Client: Which surface of the target, a CENP-V/GFA domain-containing protein from Alphaproteobacteria, does this 89-residue minibinder cover?

Consultant: A patch of strands and loops, bordered by short helices and the C-terminal tail, that mixes aromatic and charged side chains. All structures and binding outcomes here are computed, not measured.

Client: The target sequence is: MPKRKTFTGGCLCGNITFRVEGPPVWPHYCSCSMCQKWSGAPAMGWVDFPLAGLAWTRGTPKLVRTPQKSQRGFCPDCGSGLFAQDDGSDTICLTIGVIDQKNSLVPESHSYRGKAPKWLCLAVPEPKSDA

The starting binder is: SKILEALLPRLEKLYDETAGLGKTQKHRKREAFRKEVHREHPLTKDETKKLRRILEAIDNVEVFNEEDKIKGKKEAMAEIRRIIKEPDQ

This is the structural model for those sequences.
Amino acid sequence: MPKRKTFTGGCLCGNITFRVEGPPVWPHYCSCSMCQKWSGAPAMGWVDFPLAGLAWTRGTPKLVRTPQKSQRGFCPDCGSGLFAQDDGSDTICLTIGVIDQKNSLVPESHSYRGKAPKWLCLAVPEPKSDA
Amino acid sequence: SKILEALLPRLEKLYDETAGLGKTQKHRKREAFRKEVHREHPLTKDETKKLRRILEAIDNVEVFNEEDKIKGKKEAMAEIRRIIKEPDQ
């Protein structure tokens, strides 16, 4: 049986914290127009977790509707972007930068890479051979 | 690659089915497609790299309305055909 991992994190100001049980799925970069405008950066880092494994241990994010039948959560006090979620999904997609154990979350892909500024140079490690 | 060329109708269908979906659902469908292709064919290293780039071309299309979907399909399929035609490395 796969071992569950516990990940922790929170927003910049500390008013929102969380614990989430793994496994993490699909760490990735995203450069879609929504990610760029929401963060002010040419790419965001993301990772999915089972929604049922998430607990807000302090506070709760404020929600905003986003295109493509989705929503995002952020800290209303400091602005930290914390998650994105497709409507009806059993997973939640957390921003890697707010996760304490981020060093273990190696991006596997770069979604919407063609929408990033041409000068952006981010490496995605070669994935292992599929079988 | 004859294998990759044979995928063109299926890639067009994948685009139609995933255009406008949220990123998690879109990712799941593309991964299912990629795994299915690998089960059907022993792809070379070059073909595997090309398949990933092909699926990224579909992924790179933002679709917020029907006009985006039509325009994005033309652009994605053109890029896919260019990738398939590249000489192997």

Each round mutates the reference, meaning the best design so far. We begin with E62D. The binder's loop residue E62 lies against target C32, S33, Y112 and K115, hydrogen bonding to the side chain and backbone of S33. Is the variant better, worse or the same?

Consultant: Worse, by prediction, and no reliable pose emerges. Aspartate keeps the charge but is one carbon shorter, so it may not reach S33.

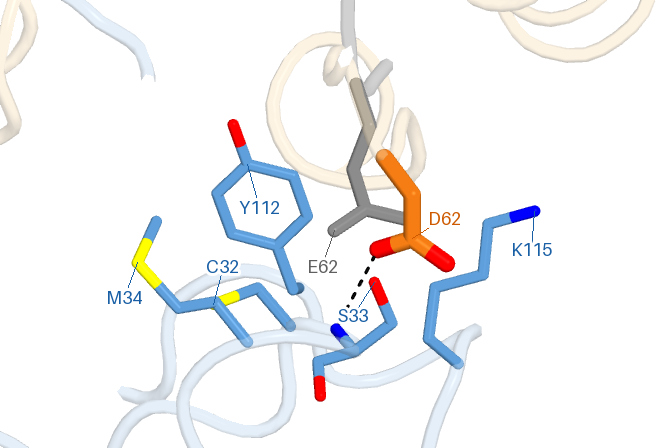
E62D near target C32, S33, Y112 and K115, with the old side chain gray, the new one orange and the target's residues blue. Dashes in these pictures mark polar contacts in a single prediction; the text goes by what most predictions agree on, which may be fewer bonds.

Client: Is E62F, replacing that same S33-bonding glutamate, bad news?

Consultant: Yes, predicted binding suffers severely, again without a trustworthy pose. Phenylalanine's ring cannot replace those hydrogen bonds, so the site seems to need polarity as well as reach. E62 stays.

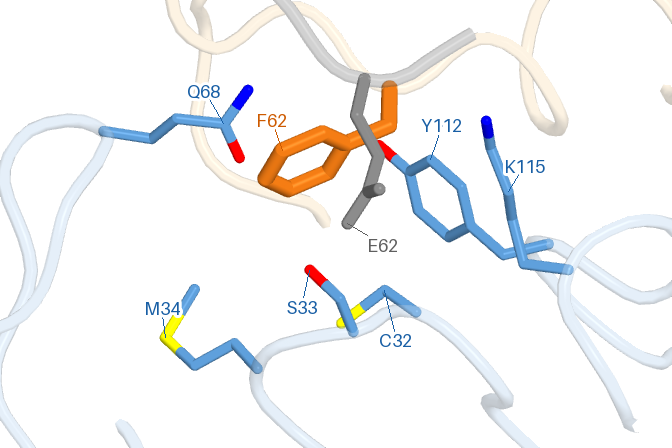
E62F beside target C32, S33, Y112 and K115.

Client: Next come K23E and D59E. K23, in the binder's second helix, hydrogen bonds to target H28 and touches C93. D59, in its third helix, bonds to the backbone of target Y112. What affinity change is expected?

Consultant: None to speak of is predicted, so neither is kept. E23 contacts target Y112 and D86 instead, while E59 bonds to target S111. The new contacts may offset the lost ones.

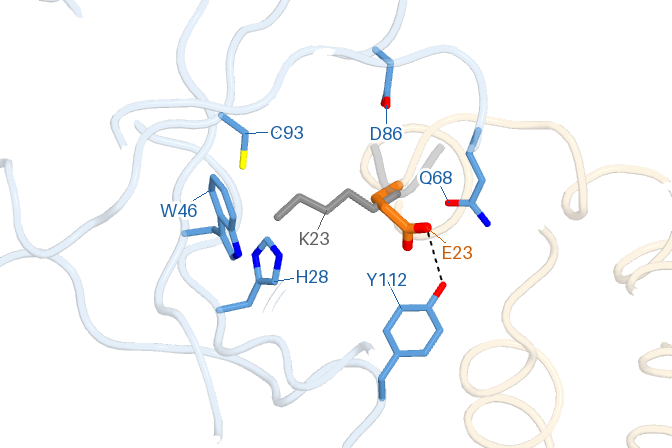
K23E among target H28, W46, D86, C93 and Y112.

Client: Evaluate K23M with T48A. K23 meets target H28 and C93, while the binder's T48, in the third helix, has no lasting contact.

Consultant: The pair is predicted to outperform the reference and replaces it. M23's nonpolar chain rests on target W46 and C93, and its backbone bonds to D86. A48 touches target D130, and binder R34 and H38 gain hydrogen bonds to that tail's backbone. Either mutation could be responsible.

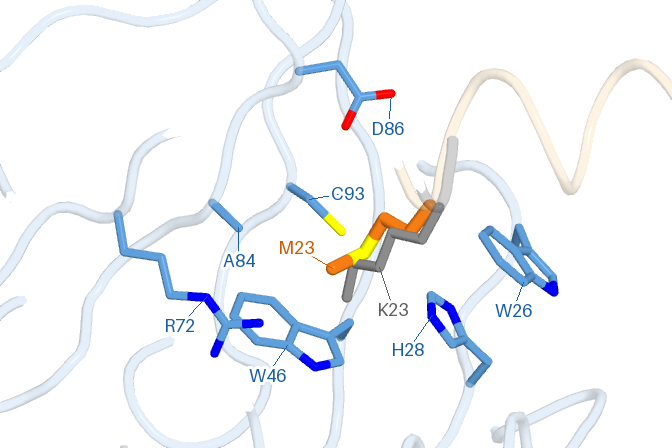
K23M near target H28, W46, D86 and C93.

Client: Now M23W, V61N and E62Y. M23 rests on target W46 and C93, loop residue V61 grazes target Y112, and E62 holds target S33. With only these differences, would binding stay the same?

Consultant: No, it is predicted to decrease, and the pose is uncertain. Losing E62 could suffice, given the earlier rounds, but the three effects can't be separated.

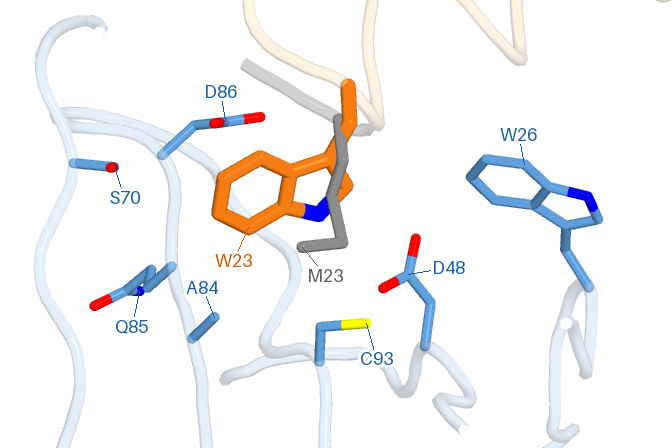
M23W near target W26, D48, D86 and C93.

Client: Is binding better after D59N, or not? D59 bonds to the backbone of target Y112.

Consultant: Not better; the prediction is worse. N59 only brushes Y112, and binder M23 loses target W46. A charged carboxylate probably accepts the backbone hydrogen bond more strongly than a neutral amide does.

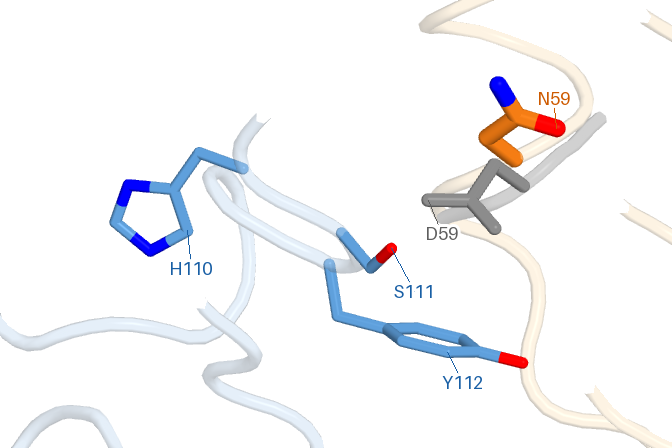
D59N beside target H110, S111 and Y112.

Client: The binder's loop residue F64 lies on target P67 and Q68. Does F64P come out better, worse or the same?

Consultant: Worse in the prediction, with no dependable pose. Proline removes the broad aromatic face and constrains the backbone, and either could unsettle this loop.

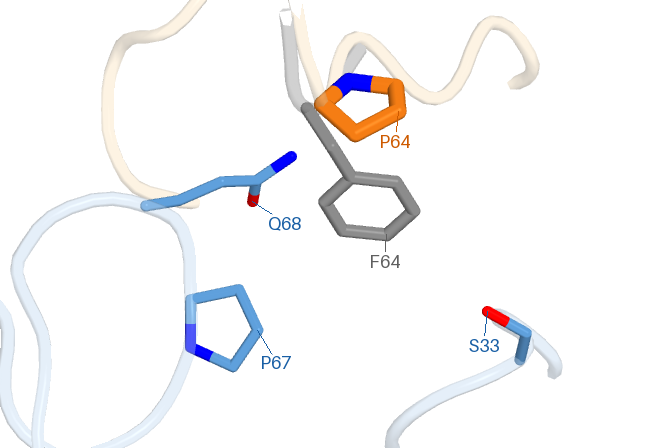
F64P near target S33, P67 and Q68.

Client: Are K26R and R52N bad news? K26, in the second helix, bonds to target Y112. R52, in the third, lies on target P127 and bonds to the backbone of S129 and D130.

Consultant: No, the predicted news is neutral, and the reference stands. R26 keeps the Y112 bond. N52 loses its hold, and binder R34 and H38 lose backbone bonds to the tail, which suggests that those bonds contribute little.

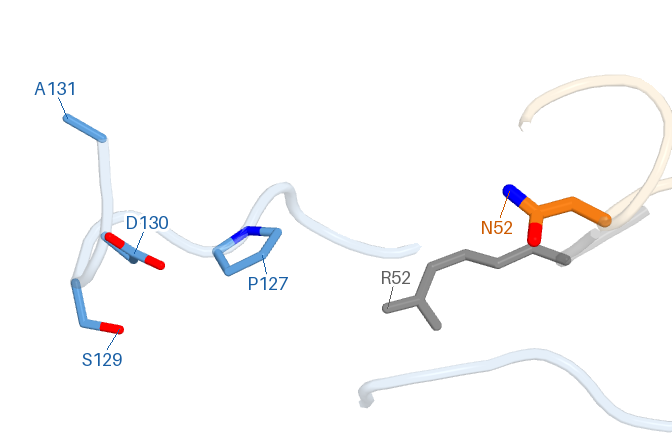
R52N beside target P127, S129, D130 and A131.

Client: What change is expected from A48K with R52V? A48 touches target D130, and R52 holds the same tail.

Consultant: Essentially none is predicted, so both are dropped. Neither new side chain finds a steady partner. Again the tail seems forgiving, perhaps because it is flexible.

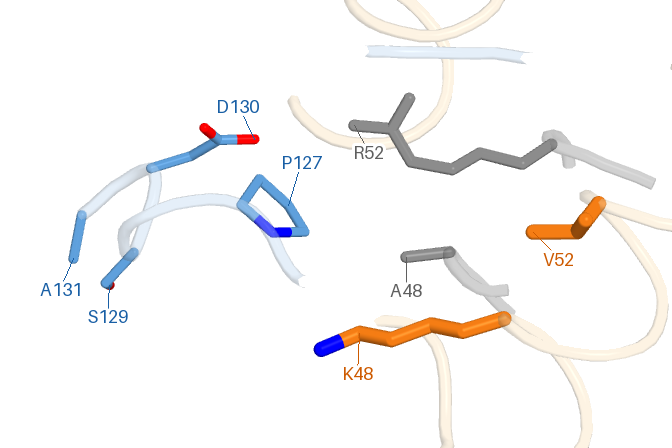
R52V and A48K near target P127, S129, D130 and A131.

Client: Evaluate G20N, H38N and D59W. Loop residue G20 skims target Q68, H38 in the second helix contacts target D130 and A131, and D59 bonds to target Y112.

Consultant: This variant is predicted to underperform the reference. N20 still skims Q68, N38 bonds to D130, and W59 leans on target W26 and S111 without the Y112 bond. Losing the acid is a plausible cause, as with D59N, though it isn't isolated here.

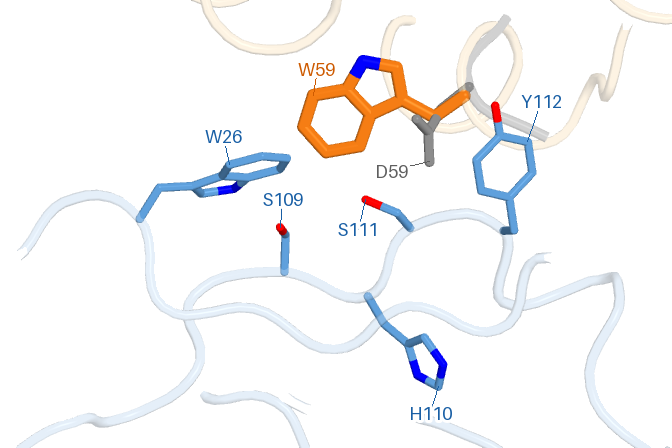
D59W near target W26, S111 and Y112.

Client: Q25, in the second helix, makes a backbone hydrogen bond to target D86. If Q25N were the only difference, would binding remain the same?

Consultant: No, it is predicted to increase, making this the reference. N25 keeps that bond, nestles against D86 and adds a bond to the backbone of target D87. The shorter amide seems to fit this acidic loop more closely.

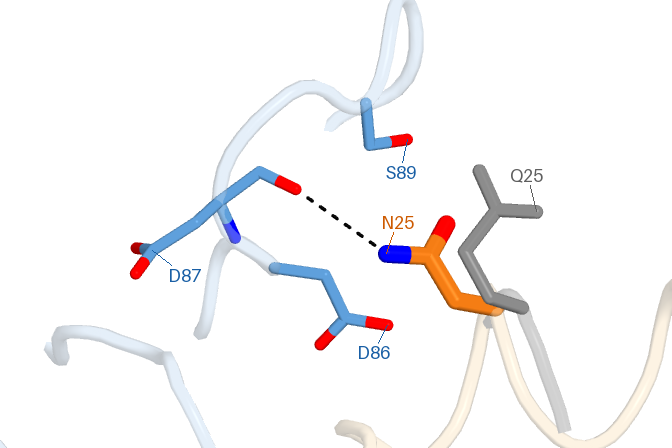
Q25N beside target D86, D87 and S89.

Client: Is binding better after M23K with R28K? M23 now touches target W26, W46, C93 and D86. R28, in the second helix, forms a salt bridge with target D90.

Consultant: Not better; it is predicted to be unchanged, so neither is kept. K23 bonds to target H28, and K28 keeps the bridge while adding bonds to target S89 and T91. Binder K26 loses target Y112, however, so gains and losses may cancel.

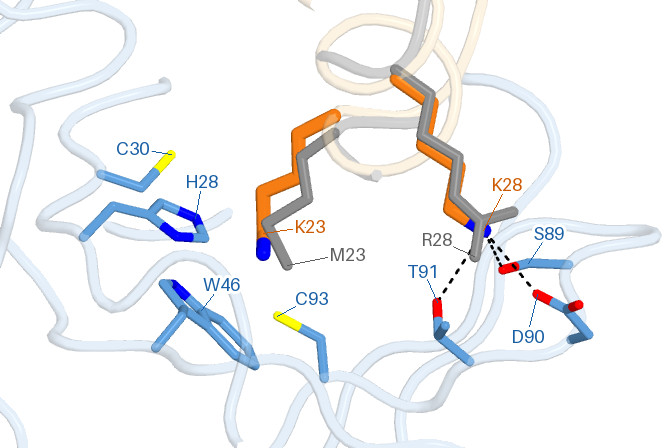
M23K and R28K with target H28, W46, S89, D90 and T91.

Client: Next are R30L, H41N and N65S. R30, in the second helix, hardly reaches target W26, and loop residues H41 and N65 have no stable contacts. Better, worse or the same?

Consultant: Better, by prediction, and all three enter the reference. None of the new residues steadily touches the target, so their own contacts don't explain it. Elsewhere, binder R28 gains a bond to target T91 and binder V63 a backbone bond to target Q68, hinting at an indirect effect.

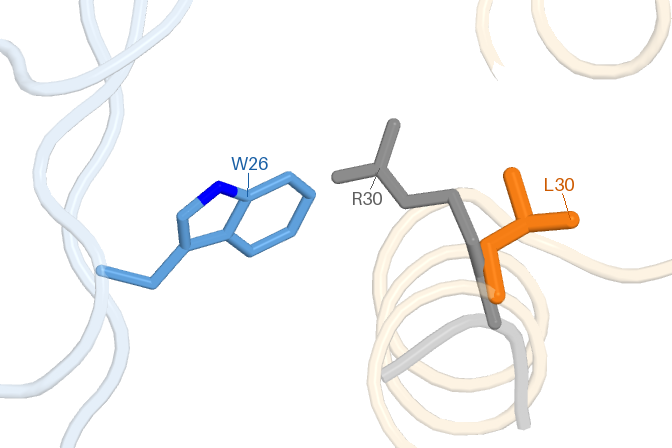
R30L near target W26.

Client: Is F64I bad news, given that F64 covers target P67 and Q68?

Consultant: Yes, modelled binding suffers. I64 touches only P67, and neighboring V63 loses its bond to Q68. Isoleucine is hydrophobic too, but apparently lacks the breadth to span both residues.

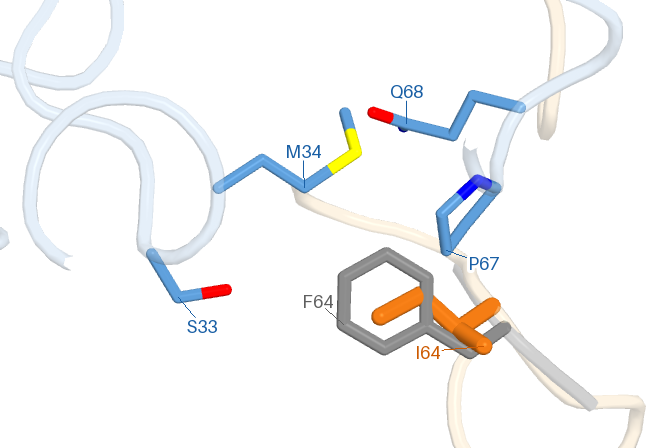
F64I beside target P67 and Q68.

Client: The binder's loop residue L21 has a backbone hydrogen bond to target Q68. What is the expected change for L21V?

Consultant: No real change is predicted, and L21 stays. V21 makes only glancing contact with Q68, but small gains elsewhere, such as binder M23 touching target W26, may compensate.

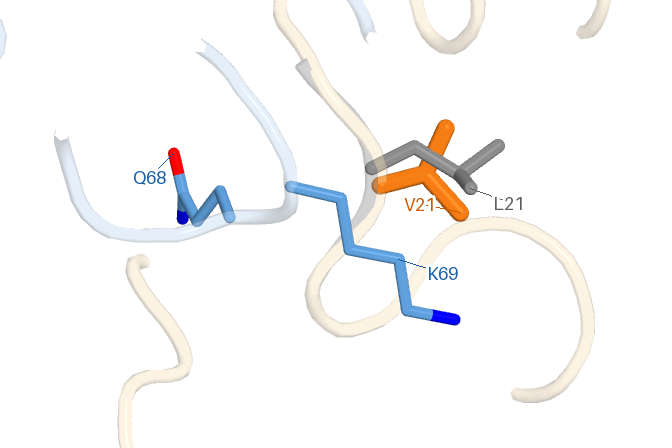
L21V near target Q68 and K69.

Client: Evaluate E56V. E56, in the third helix, forms a salt bridge with target R113.

Consultant: It is expected to underperform the reference. V56 has no lasting contact, and the bonds around target Y112 rearrange. Valine cannot pair with arginine and suits a helix less well, and either might matter.

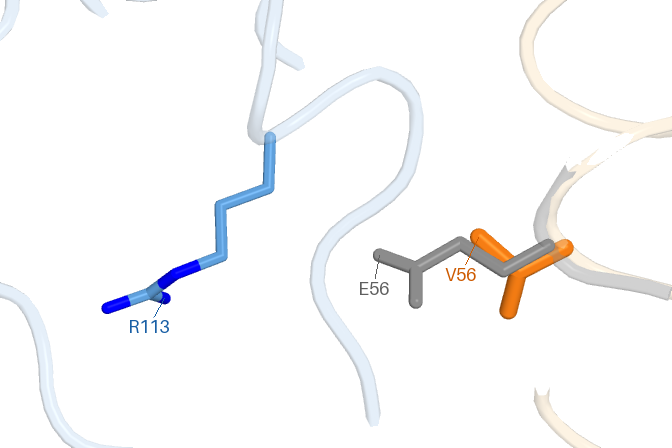
E56V beside target R113.

Client: Take M23K, T24S and R34M, all in the second helix. M23 rests on target H28, W46 and C93, T24's backbone bonds to target D86, and R34 bonds to the backbone of target D130. Would binding stay the same?

Consultant: No, the prediction is a decrease. K23 bonds to H28 and S24 adds a bond to target D48, but the methionine at 34 finds no partner. Binder R28 also loses its bridge to target D90, and K26 its bond to target Y112. No single mutation can be blamed.

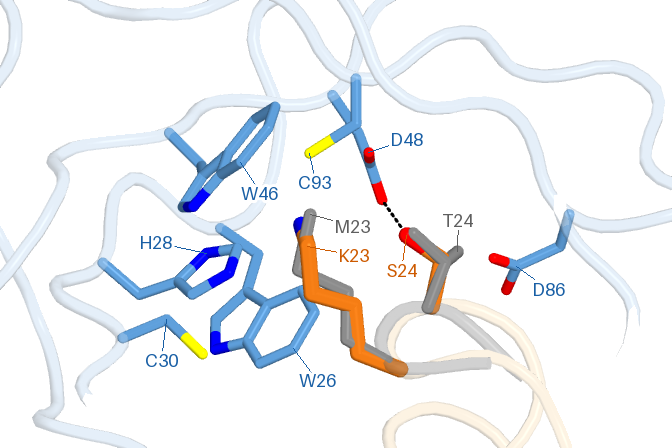
M23K and T24S among target H28, W46, D48 and D86.

Client: And M23K alone, replacing the methionine on target H28, W46 and C93: is binding better, or not?

Consultant: Better, yes, as predicted, and it becomes the reference. K23 lies along target C30 and W46 and hydrogen bonds to H28. Lysine plausibly offers both a nonpolar stem and a polar tip. This suggests that T24S, R34M or both caused the previous drop, and that the earlier gain with K23M may have owed more to T48A.

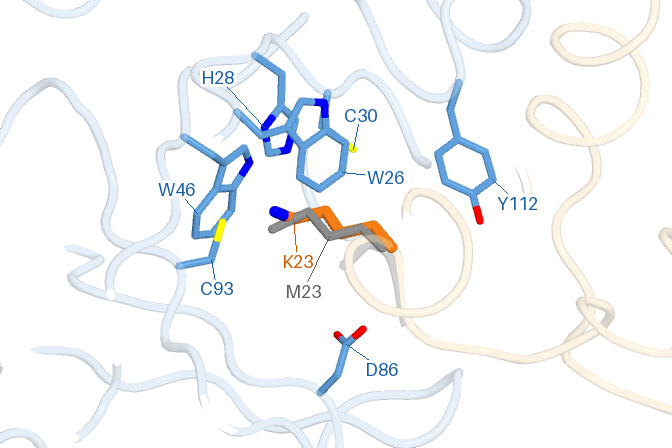
M23K among target H28, C30, W46 and C93.

Client: N25 sits against target D86, with a backbone bond to it. Is N25E better, worse or the same?

Consultant: Worse, by prediction. E25 has no stable contact, and binder T24 loses its own bond to D86. The longer, negative side chain is probably repelled by target D86 and D87. N25 stays.

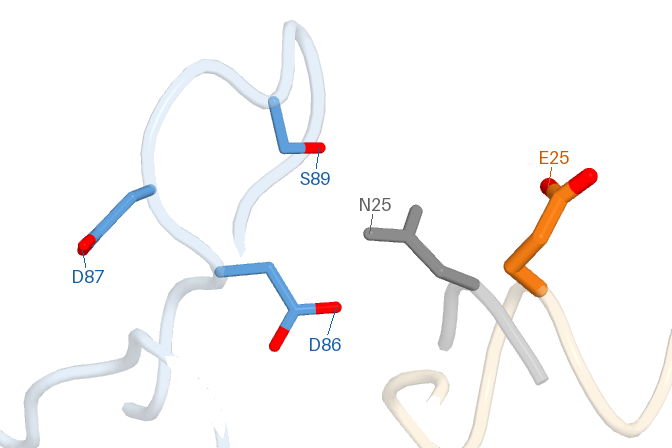
N25E beside target D86, D87 and S89.

Client: Which design is best overall?

Consultant: The one carrying Q25N, R30L, H41N, T48A and N65S, with lysine restored at 23. Its modelled interface is confident, and it is predicted to bind far better than the start.

Its sequence is: SKILEALLPRLEKLYDETAGLGKTNKHRKLEAFRKEVHRENPLTKDEAKKLRRILEAIDNVEVFSEEDKIKGKKEAMAEIRRIIKEPDQ

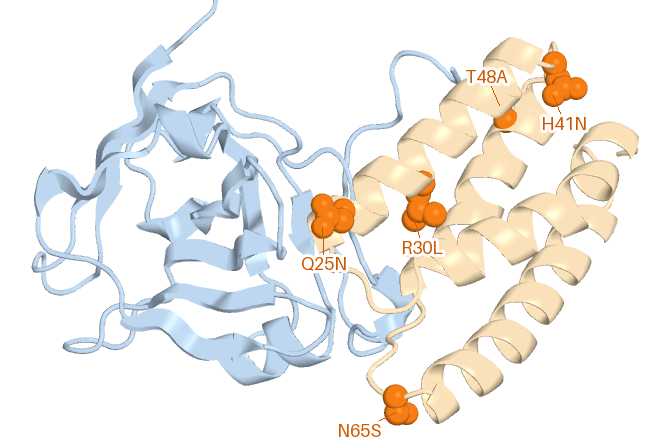
The whole final complex, with the target pale blue, the binder pale orange and side chains that differ from the start as orange spheres.

Client: So what does this target want from a binder?

Consultant: In the binder's loop, the predictions favor glutamate at 62 to reach target S33, and phenylalanine at 64 to cover target P67 and Q68. In the third helix, they favor acids at 59, by the backbone of target Y112, and at 56, near target R113. In the second, they favor lysine at 23 against target H28 and W46, a short neutral amide at 25 against target D86, and probably a positive side chain at 28 near target D48 and D90. The hold of binder R52 on the tail looks dispensable.

They argue against shortening E62 or making it aromatic, swapping F64 for proline or isoleucine, removing the charge at 56 or 59, and placing an acid at 25 beside the target's own aspartates.